# Mutational analysis of a minibinder against a sigma-70 factor

The target was the DNA-directed RNA polymerase sigma-70 factor of *Fulvitalea axinellae*.

Target sequence: MLTNLVSIEKLRAGDIQLFERIVNEYHSRIVYFSKEYLGDEEEAREVAQDTFVKLWEKRETLADDSRLDAYLFALAKHFSIMRLRKRKSRKTYEDYLRHQLNTSLNMEALTNPAAQLAFNETDQRIQDLIDSMPKQRRAVFLLSRKEGLKYAEISEKMGISVKTVEGHMGKALKLLRESLKDLVT

Starting minibinder: MDEELKELVLDAIESGTAKSKFKAFKKLAELLEKDPSVIPIAVILVKILKVFGSDEYIELFDELEKEDEDDIIEFFMIEDRIKEALKKASKKN

This is the structural model for those sequences.
Amino acid sequence: MLTNLVSIEKLRAGDIQLFERIVNEYHSRIVYFSKEYLGDEEEAREVAQDTFVKLWEKRETLADDSRLDAYLFALAKHFSIMRLRKRKSRKTYEDYLRHQLNTSLNMEALTNPAAQLAFNETDQRIQDLIDSMPKQRRAVFLLSRKEGLKYAEISEKMGISVKTVEGHMGKALKLLRESLKDLVT
Amino acid sequence: MDEELKELVLDAIESGTAKSKFKAFKKLAELLEKDPSVIPIAVILVKILKVFGSDEYIELFDELEKEDEDDIIEFFMIEDRIKEALKKASKKN
Repeated sequence: MLTNLVSIEKLRAGDIQLFERIVNEYHSRIVYFSKEYLGDEEEAREVAQDTFVKLWEKRETLADDSRLDAYLFALAKHFSIMRLRKRKSRKTYEDYLRHQLNTSLNMEALTNPAAQLAFNETDQRIQDLIDSMPKQRRAVFLLSRKEGLKYAEISEKMGISVKTVEGHMGKALKLLRESLKDLVT
Repeated sequence: MDEELKELVLDAIESGTAKSKFKAFKKLAELLEKDPSVIPIAVILVKILKVFGSDEYIELFDELEKEDEDDIIEFFMIEDRIKEALKKASKKN
């Protein structure tokens, strides 16, 4: 939508009327987006302000083919994450980033047939390698990488030492790296 | 295929470091609009990040944020560029 209504060239030149139109177009959308991260509308409005201030400050660095909407939401995401990180709970920050990993590059959302085929082939190869692991190593790997448990939590749940968990993960990751290296060559 | 991208991907696979992965993703984003042959490599990079897990993902963001705010913003845009390139390729069919 914005790519049809905005001349990046005029924004780079400091066209204030265009900048105000951008703010009017995106303000409520960015507040809504940021509120999903922060859970607080006042903080989300502060993120929106930070977002537009940063856009103005960096306007001269925008390329002609810039995707302004993508840039604005990347800024809003960044400023939202920074506010989460400044909270005392390191765990909340880490849990959010883990959620982003699981959703930001969700390959089921891709509609490209060639990309889906390459994803399926890679996914099948990884599944086969996981299935080939010794039972205890596979359990450690899945608890860590699919369920997001920390090594200490895996240690407690499985009744094995943290050092043993680390050993299993190291061997599992080494196998996976070697297999994925073959896919690149 | 771009030889620089191939070497960056191999380095990311072998070293596993956050910086090596970011370099590969950055080069990938630069090439995606021009060379559809990099799409399988993009899939491999996504699997490497997800397979090697949340601790490495957190490390990537911690490392990028310490060095340059614009790098973390660029990383968020890399995902968007990959999604858009894949959509364009599917529409050619």

Nothing was measured experimentally: all structures and all effects on binding are computed predictions.

## Round 1: I13H and S54K

Binder Ile13, in helix 1, lay against target Arg177 and Lys181, while Ser54, in helix 4, grazed target Arg98 and Leu101. The double mutant ranked below the starting design, which remained the template. No reliable pose emerged. Lost nonpolar packing or a lysine near Arg98 could have been responsible, but the mutations were not separated.

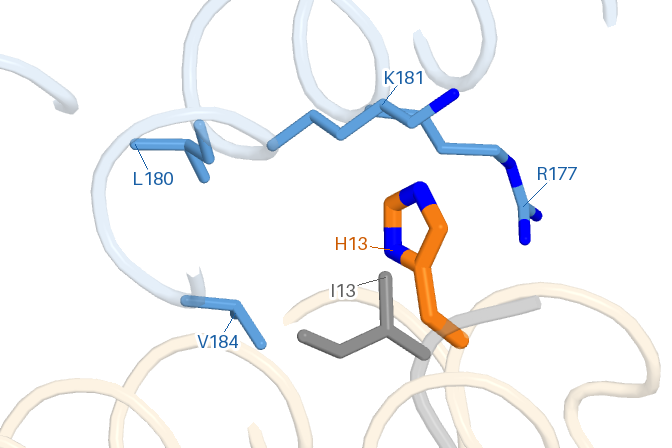
I13H beside target Arg177, Leu180, Lys181 and Val184, with the old side chain gray, the new one orange and target residues blue. These views use one predicted model apiece and draw its polar contacts as dashes; the text counts only contacts that most of the models share.

## Round 2: S54G

This mutation removed the binder side chain that skirted target Arg98 and Leu101. It was predicted to be neutral and was not kept. Gly54 only brushed target Arg145, suggesting that the serine contributed little in this template.

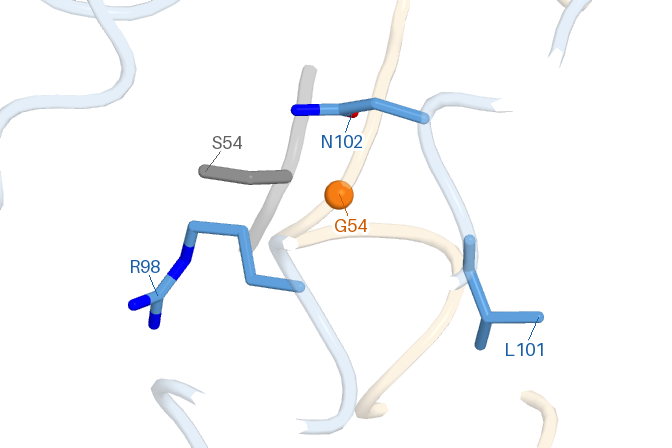
S54G with target Arg98, Leu101 and Asn102.

## Round 3: E59Q

Binder Glu59, in helix 4, had no persistent contact with the target. With glutamine, the design ranked about level, and the template stood. Gln59 found no partner either, so the charge seemed unimportant.

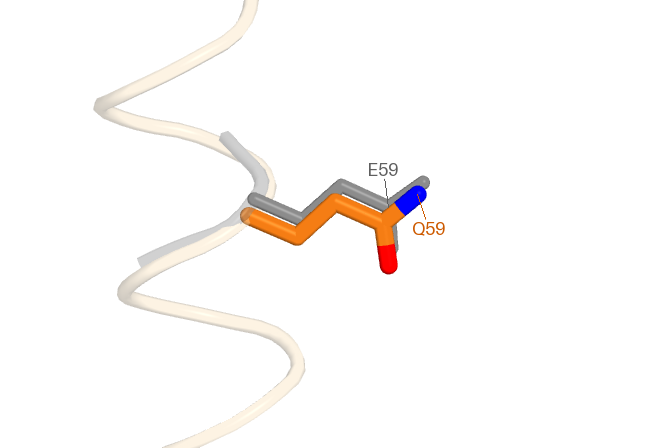
E59Q, with no target residue near enough to be drawn.

## Round 4: Y57L

Binder Tyr57 packed from helix 4 against target Leu97 and Leu101. Leucine was disfavored by the calculation and was dropped. The variant could not be placed with confidence; a smaller aliphatic group may not cover these leucines as the ring did.

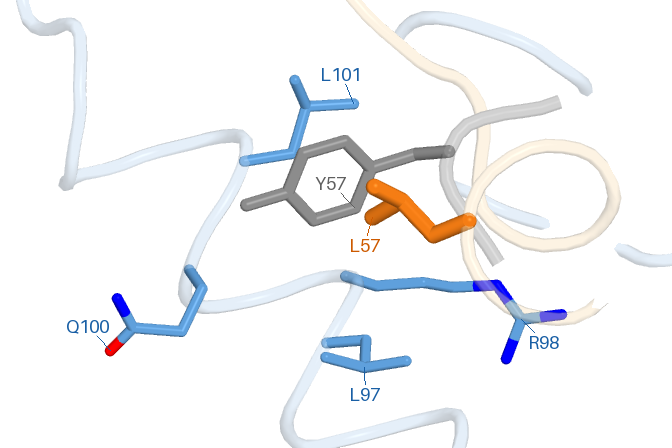
Y57L with target Leu97, Arg98, Gln100 and Leu101.

## Round 5: E79N

In helix 5, binder Glu79 rested on the target loop at Ser104 and Leu105, hydrogen-bonding to the Leu105 backbone. Computed binding went down with asparagine, leaving the template unchanged. The pose was uncertain, but a shorter, neutral side chain plausibly made a poorer hydrogen-bond acceptor for this loop.

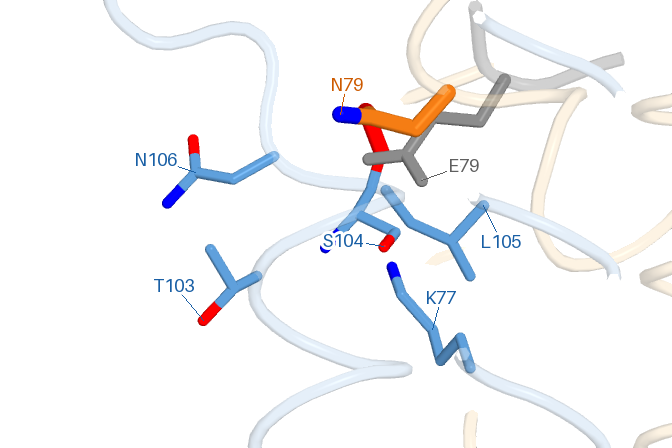
E79N with target Lys77, Ser104, Leu105 and Asn106.

## Round 6: I39R and Y57K

Binder Ile39, in helix 3, touched target Ala115, and Tyr57 covered target Leu97 and Leu101. The pair scored below the template and was discarded. No dependable pose was obtained. Both mutations put charges against nonpolar surface, and either might have been enough, although the lysine result agreed with a preference for tyrosine at 57.

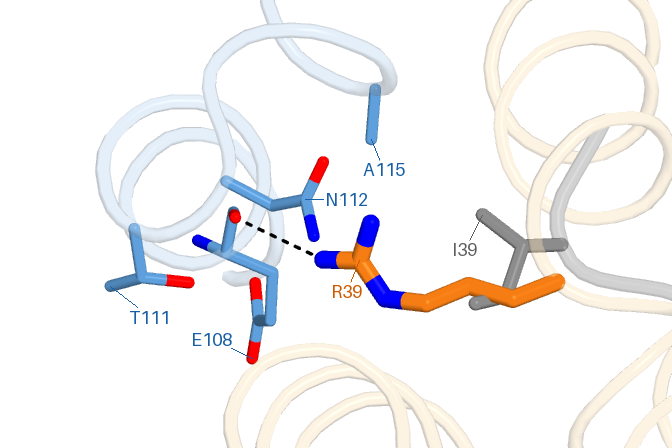
I39R with target Glu108, Thr111, Asn112 and Ala115.

## Round 7: E65I

Binder Glu65, in helix 4, packed against target Met82 and Arg85 and formed a salt bridge with the arginine. The isoleucine variant ranked higher and became the template. Ile65 kept both packing partners without the bridge, probably because a hydrocarbon side chain suited the methionine and the aliphatic stem of the arginine. Elsewhere, binder Glu84 gained a salt bridge to target Arg67, while binder Glu69 lost one to target Lys54.

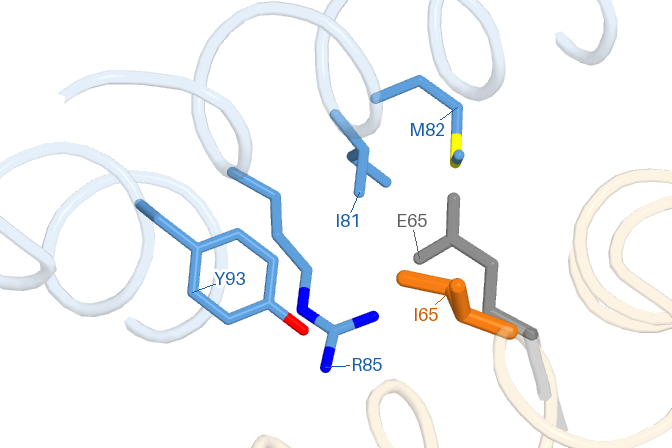
E65I with target Ile81, Met82, Arg85 and Tyr93.

## Round 8: F76D

The ring of binder Phe76, in helix 5, sat on target Ala74, Lys77 and Ile81. Aspartate was predicted to be strongly deleterious and was rejected. No credible pose remained. A short carboxylate presumably could not replace the ring on this largely nonpolar surface, even with a lysine nearby.

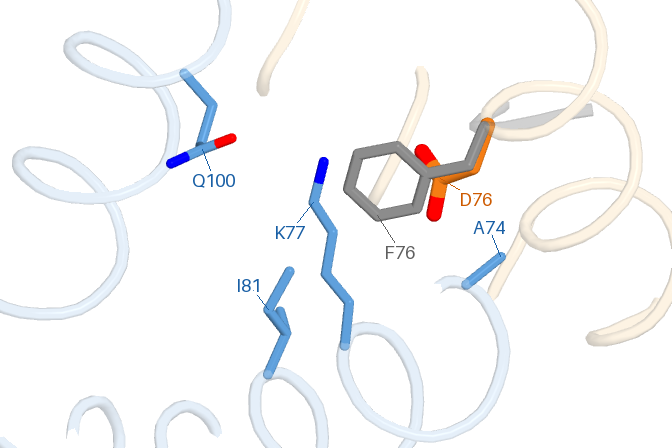
F76D with target Ala74, Lys77, Ile81 and Gln100.

## Round 9: E59Q and I73V

Binder Glu59 still lacked a steady partner, whereas Ile73, in helix 5, contacted target Tyr71, Leu75 and His78. This variant scored above the template, and both mutations were carried forward. Gln59 stayed free and Val73 retained the same neighbors, while binder Ser90 gained contacts with target Leu110 and Thr111. The earlier neutrality of E59Q pointed toward the valine, but I73V was never tested alone, and its contacts did not explain the gain.

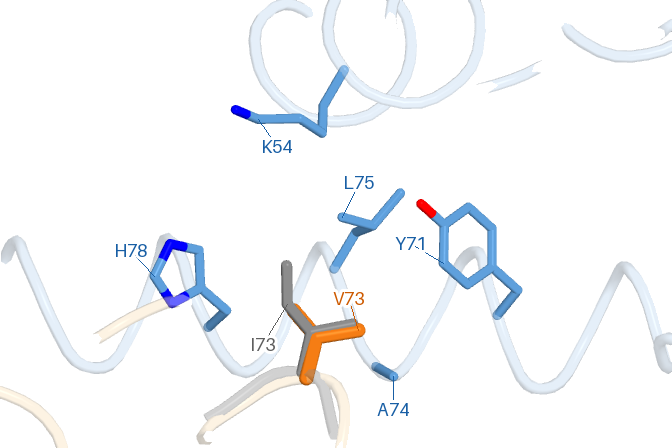
I73V with target Tyr71, Ala74, Leu75 and His78.

## Round 10: F76D

Aspartate was tried again, now in the updated template, where binder Phe76 still lay on target Ala74, Lys77 and Ile81. Computed binding fell sharply, and phenylalanine stayed. The pose was again unresolved, reinforcing the inference that this patch needed nonpolar bulk.

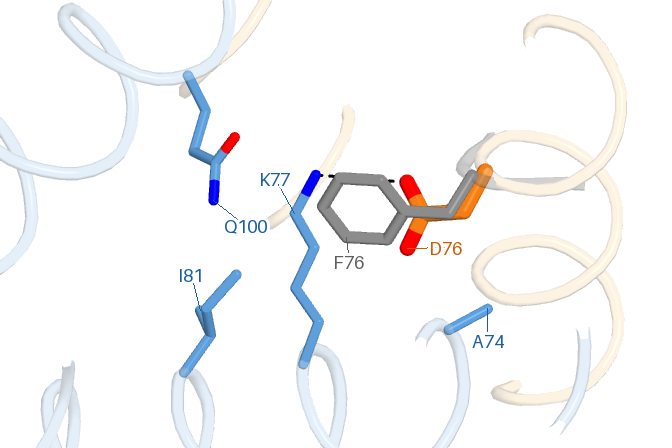
F76D in the updated template, with target Ala74, Lys77, Ile81 and Gln100.

## Round 11: E14Q and L49I

Binder Glu14, in helix 1, made only glancing contact with target Arg177, as did Leu49, in helix 3, with target Leu101. Together the mutations were predicted to be neutral, and neither was retained. Gln14 settled against target Lys181, and Ile49 had no lasting contact. Both positions seemed peripheral, though opposing effects could have canceled.

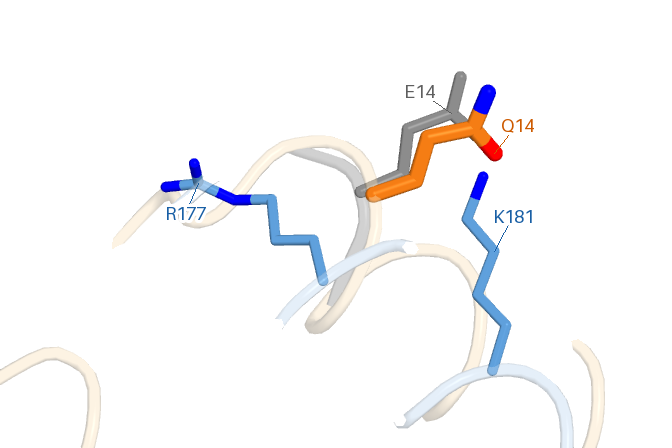
E14Q with target Arg177 and Lys181.

## Round 12: E56R

Binder Glu56, in helix 4, was at the edge of contact with target Arg145. The arginine variant ranked far lower and was set aside. Arg56 packed against Arg145, bringing like charges together, and the hydrogen bond from binder Ser54 to target Arg98 disappeared. Repulsion probably outweighed the added packing.

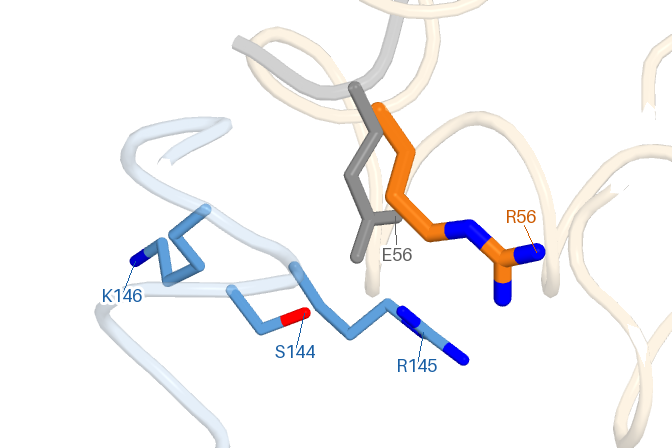
E56R with target Ser144, Arg145 and Lys146.

## Round 13: K47T

From helix 3, binder Lys47 packed on target Phe119 and Ile126 and formed a salt bridge with target Asp123. Threonine was favored by the calculation and entered the template. Thr47 contacted Phe119 and Thr122 without the bridge, and binder Lys50 gained a hydrogen bond to the backbone of target Leu101. A compact, uncharged residue may have fitted this mostly nonpolar site more easily.

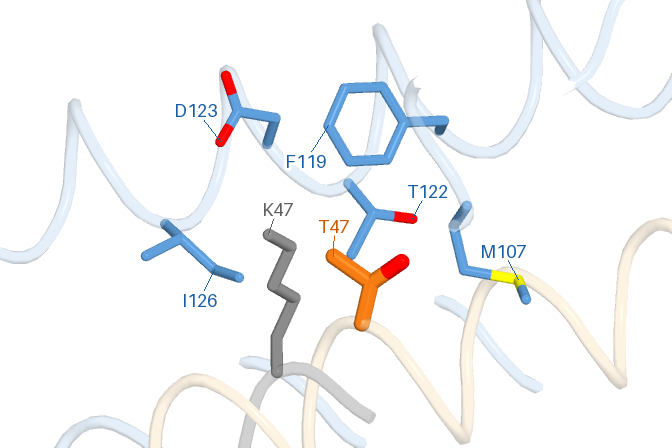
K47T with target Phe119, Thr122, Asp123 and Ile126.

## Round 14: G53F

Binder Gly53, in the loop between helices 3 and 4, lay just within reach of target Leu101 and Arg145. Phenylalanine scored far below the template and was not adopted. The ring packed on Leu101, but neighboring binder Ser54 lost its hold on target Arg98. The turn may have required the small size or backbone freedom of glycine.

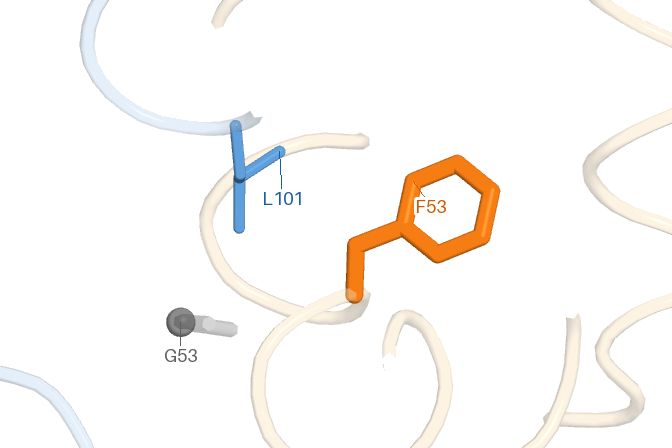
G53F with target Leu101.

## Round 15: G53F and N93Q

The same mutation at binder Gly53, near target Leu101 and Arg145, was paired with one at C-terminal Asn93, which had no stable contact. The combination was strongly disfavored by the calculation, so the template held. Phe53 again met Leu101, and Gln93 reached target Asn112 and Pro113, but binder Lys50 and Ser54 lost hydrogen bonds. G53F alone had produced a large drop and probably accounted for this one.

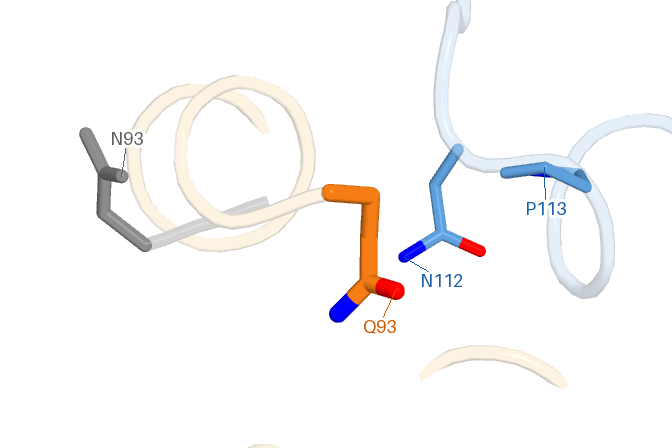
N93Q with target Asn112 and Pro113.

## Round 16: E79K

Binder Glu79 now hydrogen-bonded to target Ser104 and packed on Leu105. Reversing its charge was predicted to be highly deleterious, and the mutation was not kept. Lys79 bonded instead to the backbone of target Gln100, while binder Lys50 lost its hydrogen bonds to the Leu101 and Ser104 backbones. Together with E79N, this suggested that the loop preferred a long, acidic acceptor.

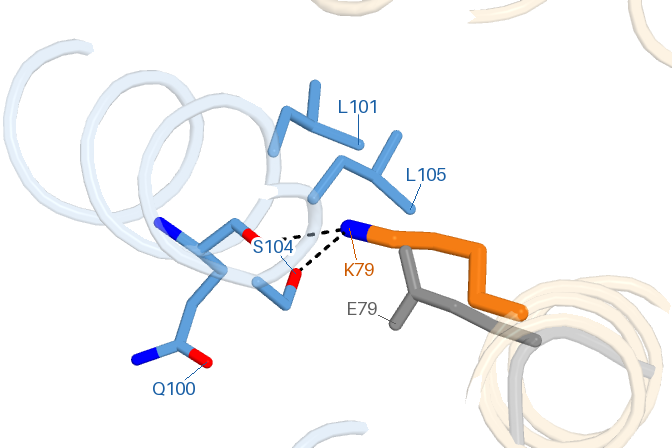
E79K with target Gln100, Leu101, Ser104 and Leu105.

## The final design and the target's preferences

The best design, from round 13, combined K47T, E59Q, E65I and I73V. It ranked far above the starting design, with a confidently predicted interface.

Final sequence: MDEELKELVLDAIESGTAKSKFKAFKKLAELLEKDPSVIPIAVILVTILKVFGSDEYIQLFDELIKEDEDDIVEFFMIEDRIKEALKKASKKN

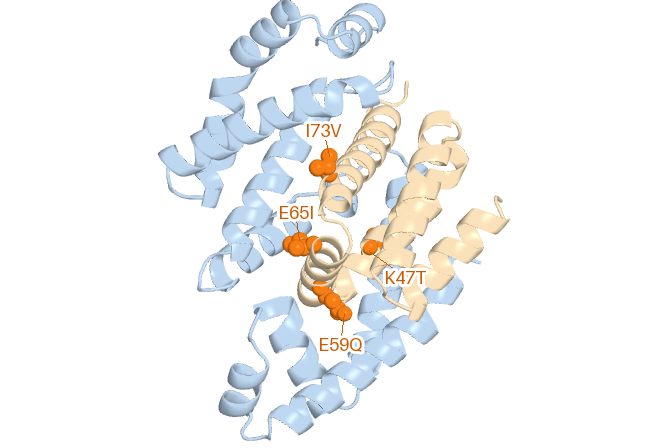
The final complex, with the target pale blue, the binder pale orange and the mutated side chains as orange spheres.

The predictions favored an extended nonpolar interface. Binder Phe76 on target Ala74, Lys77 and Ile81, and binder Tyr57 on target Leu97 and Leu101, were best left aromatic among the residues tried. Isoleucine at 65, against target Met82 and Arg85, and threonine at 47, against target Phe119 and Thr122, each outranked a salt-bridging residue. Valine was accommodated at 73. Binder Ile13, Ile39 and Val43 added packing, but none was tested individually.

Among polar contacts, the calculations favored binder Glu79 at the target's Ser104–Leu105 loop, where binder Lys50 also made backbone hydrogen bonds. Binder Glu56, which paired with target Arg177 in the final model, suited its basic surroundings, whereas position 59 tolerated an acid or an amide. The changes most strongly disfavored were aspartate at 76, a positive charge at 56 or 79, and a bulky ring in place of Gly53.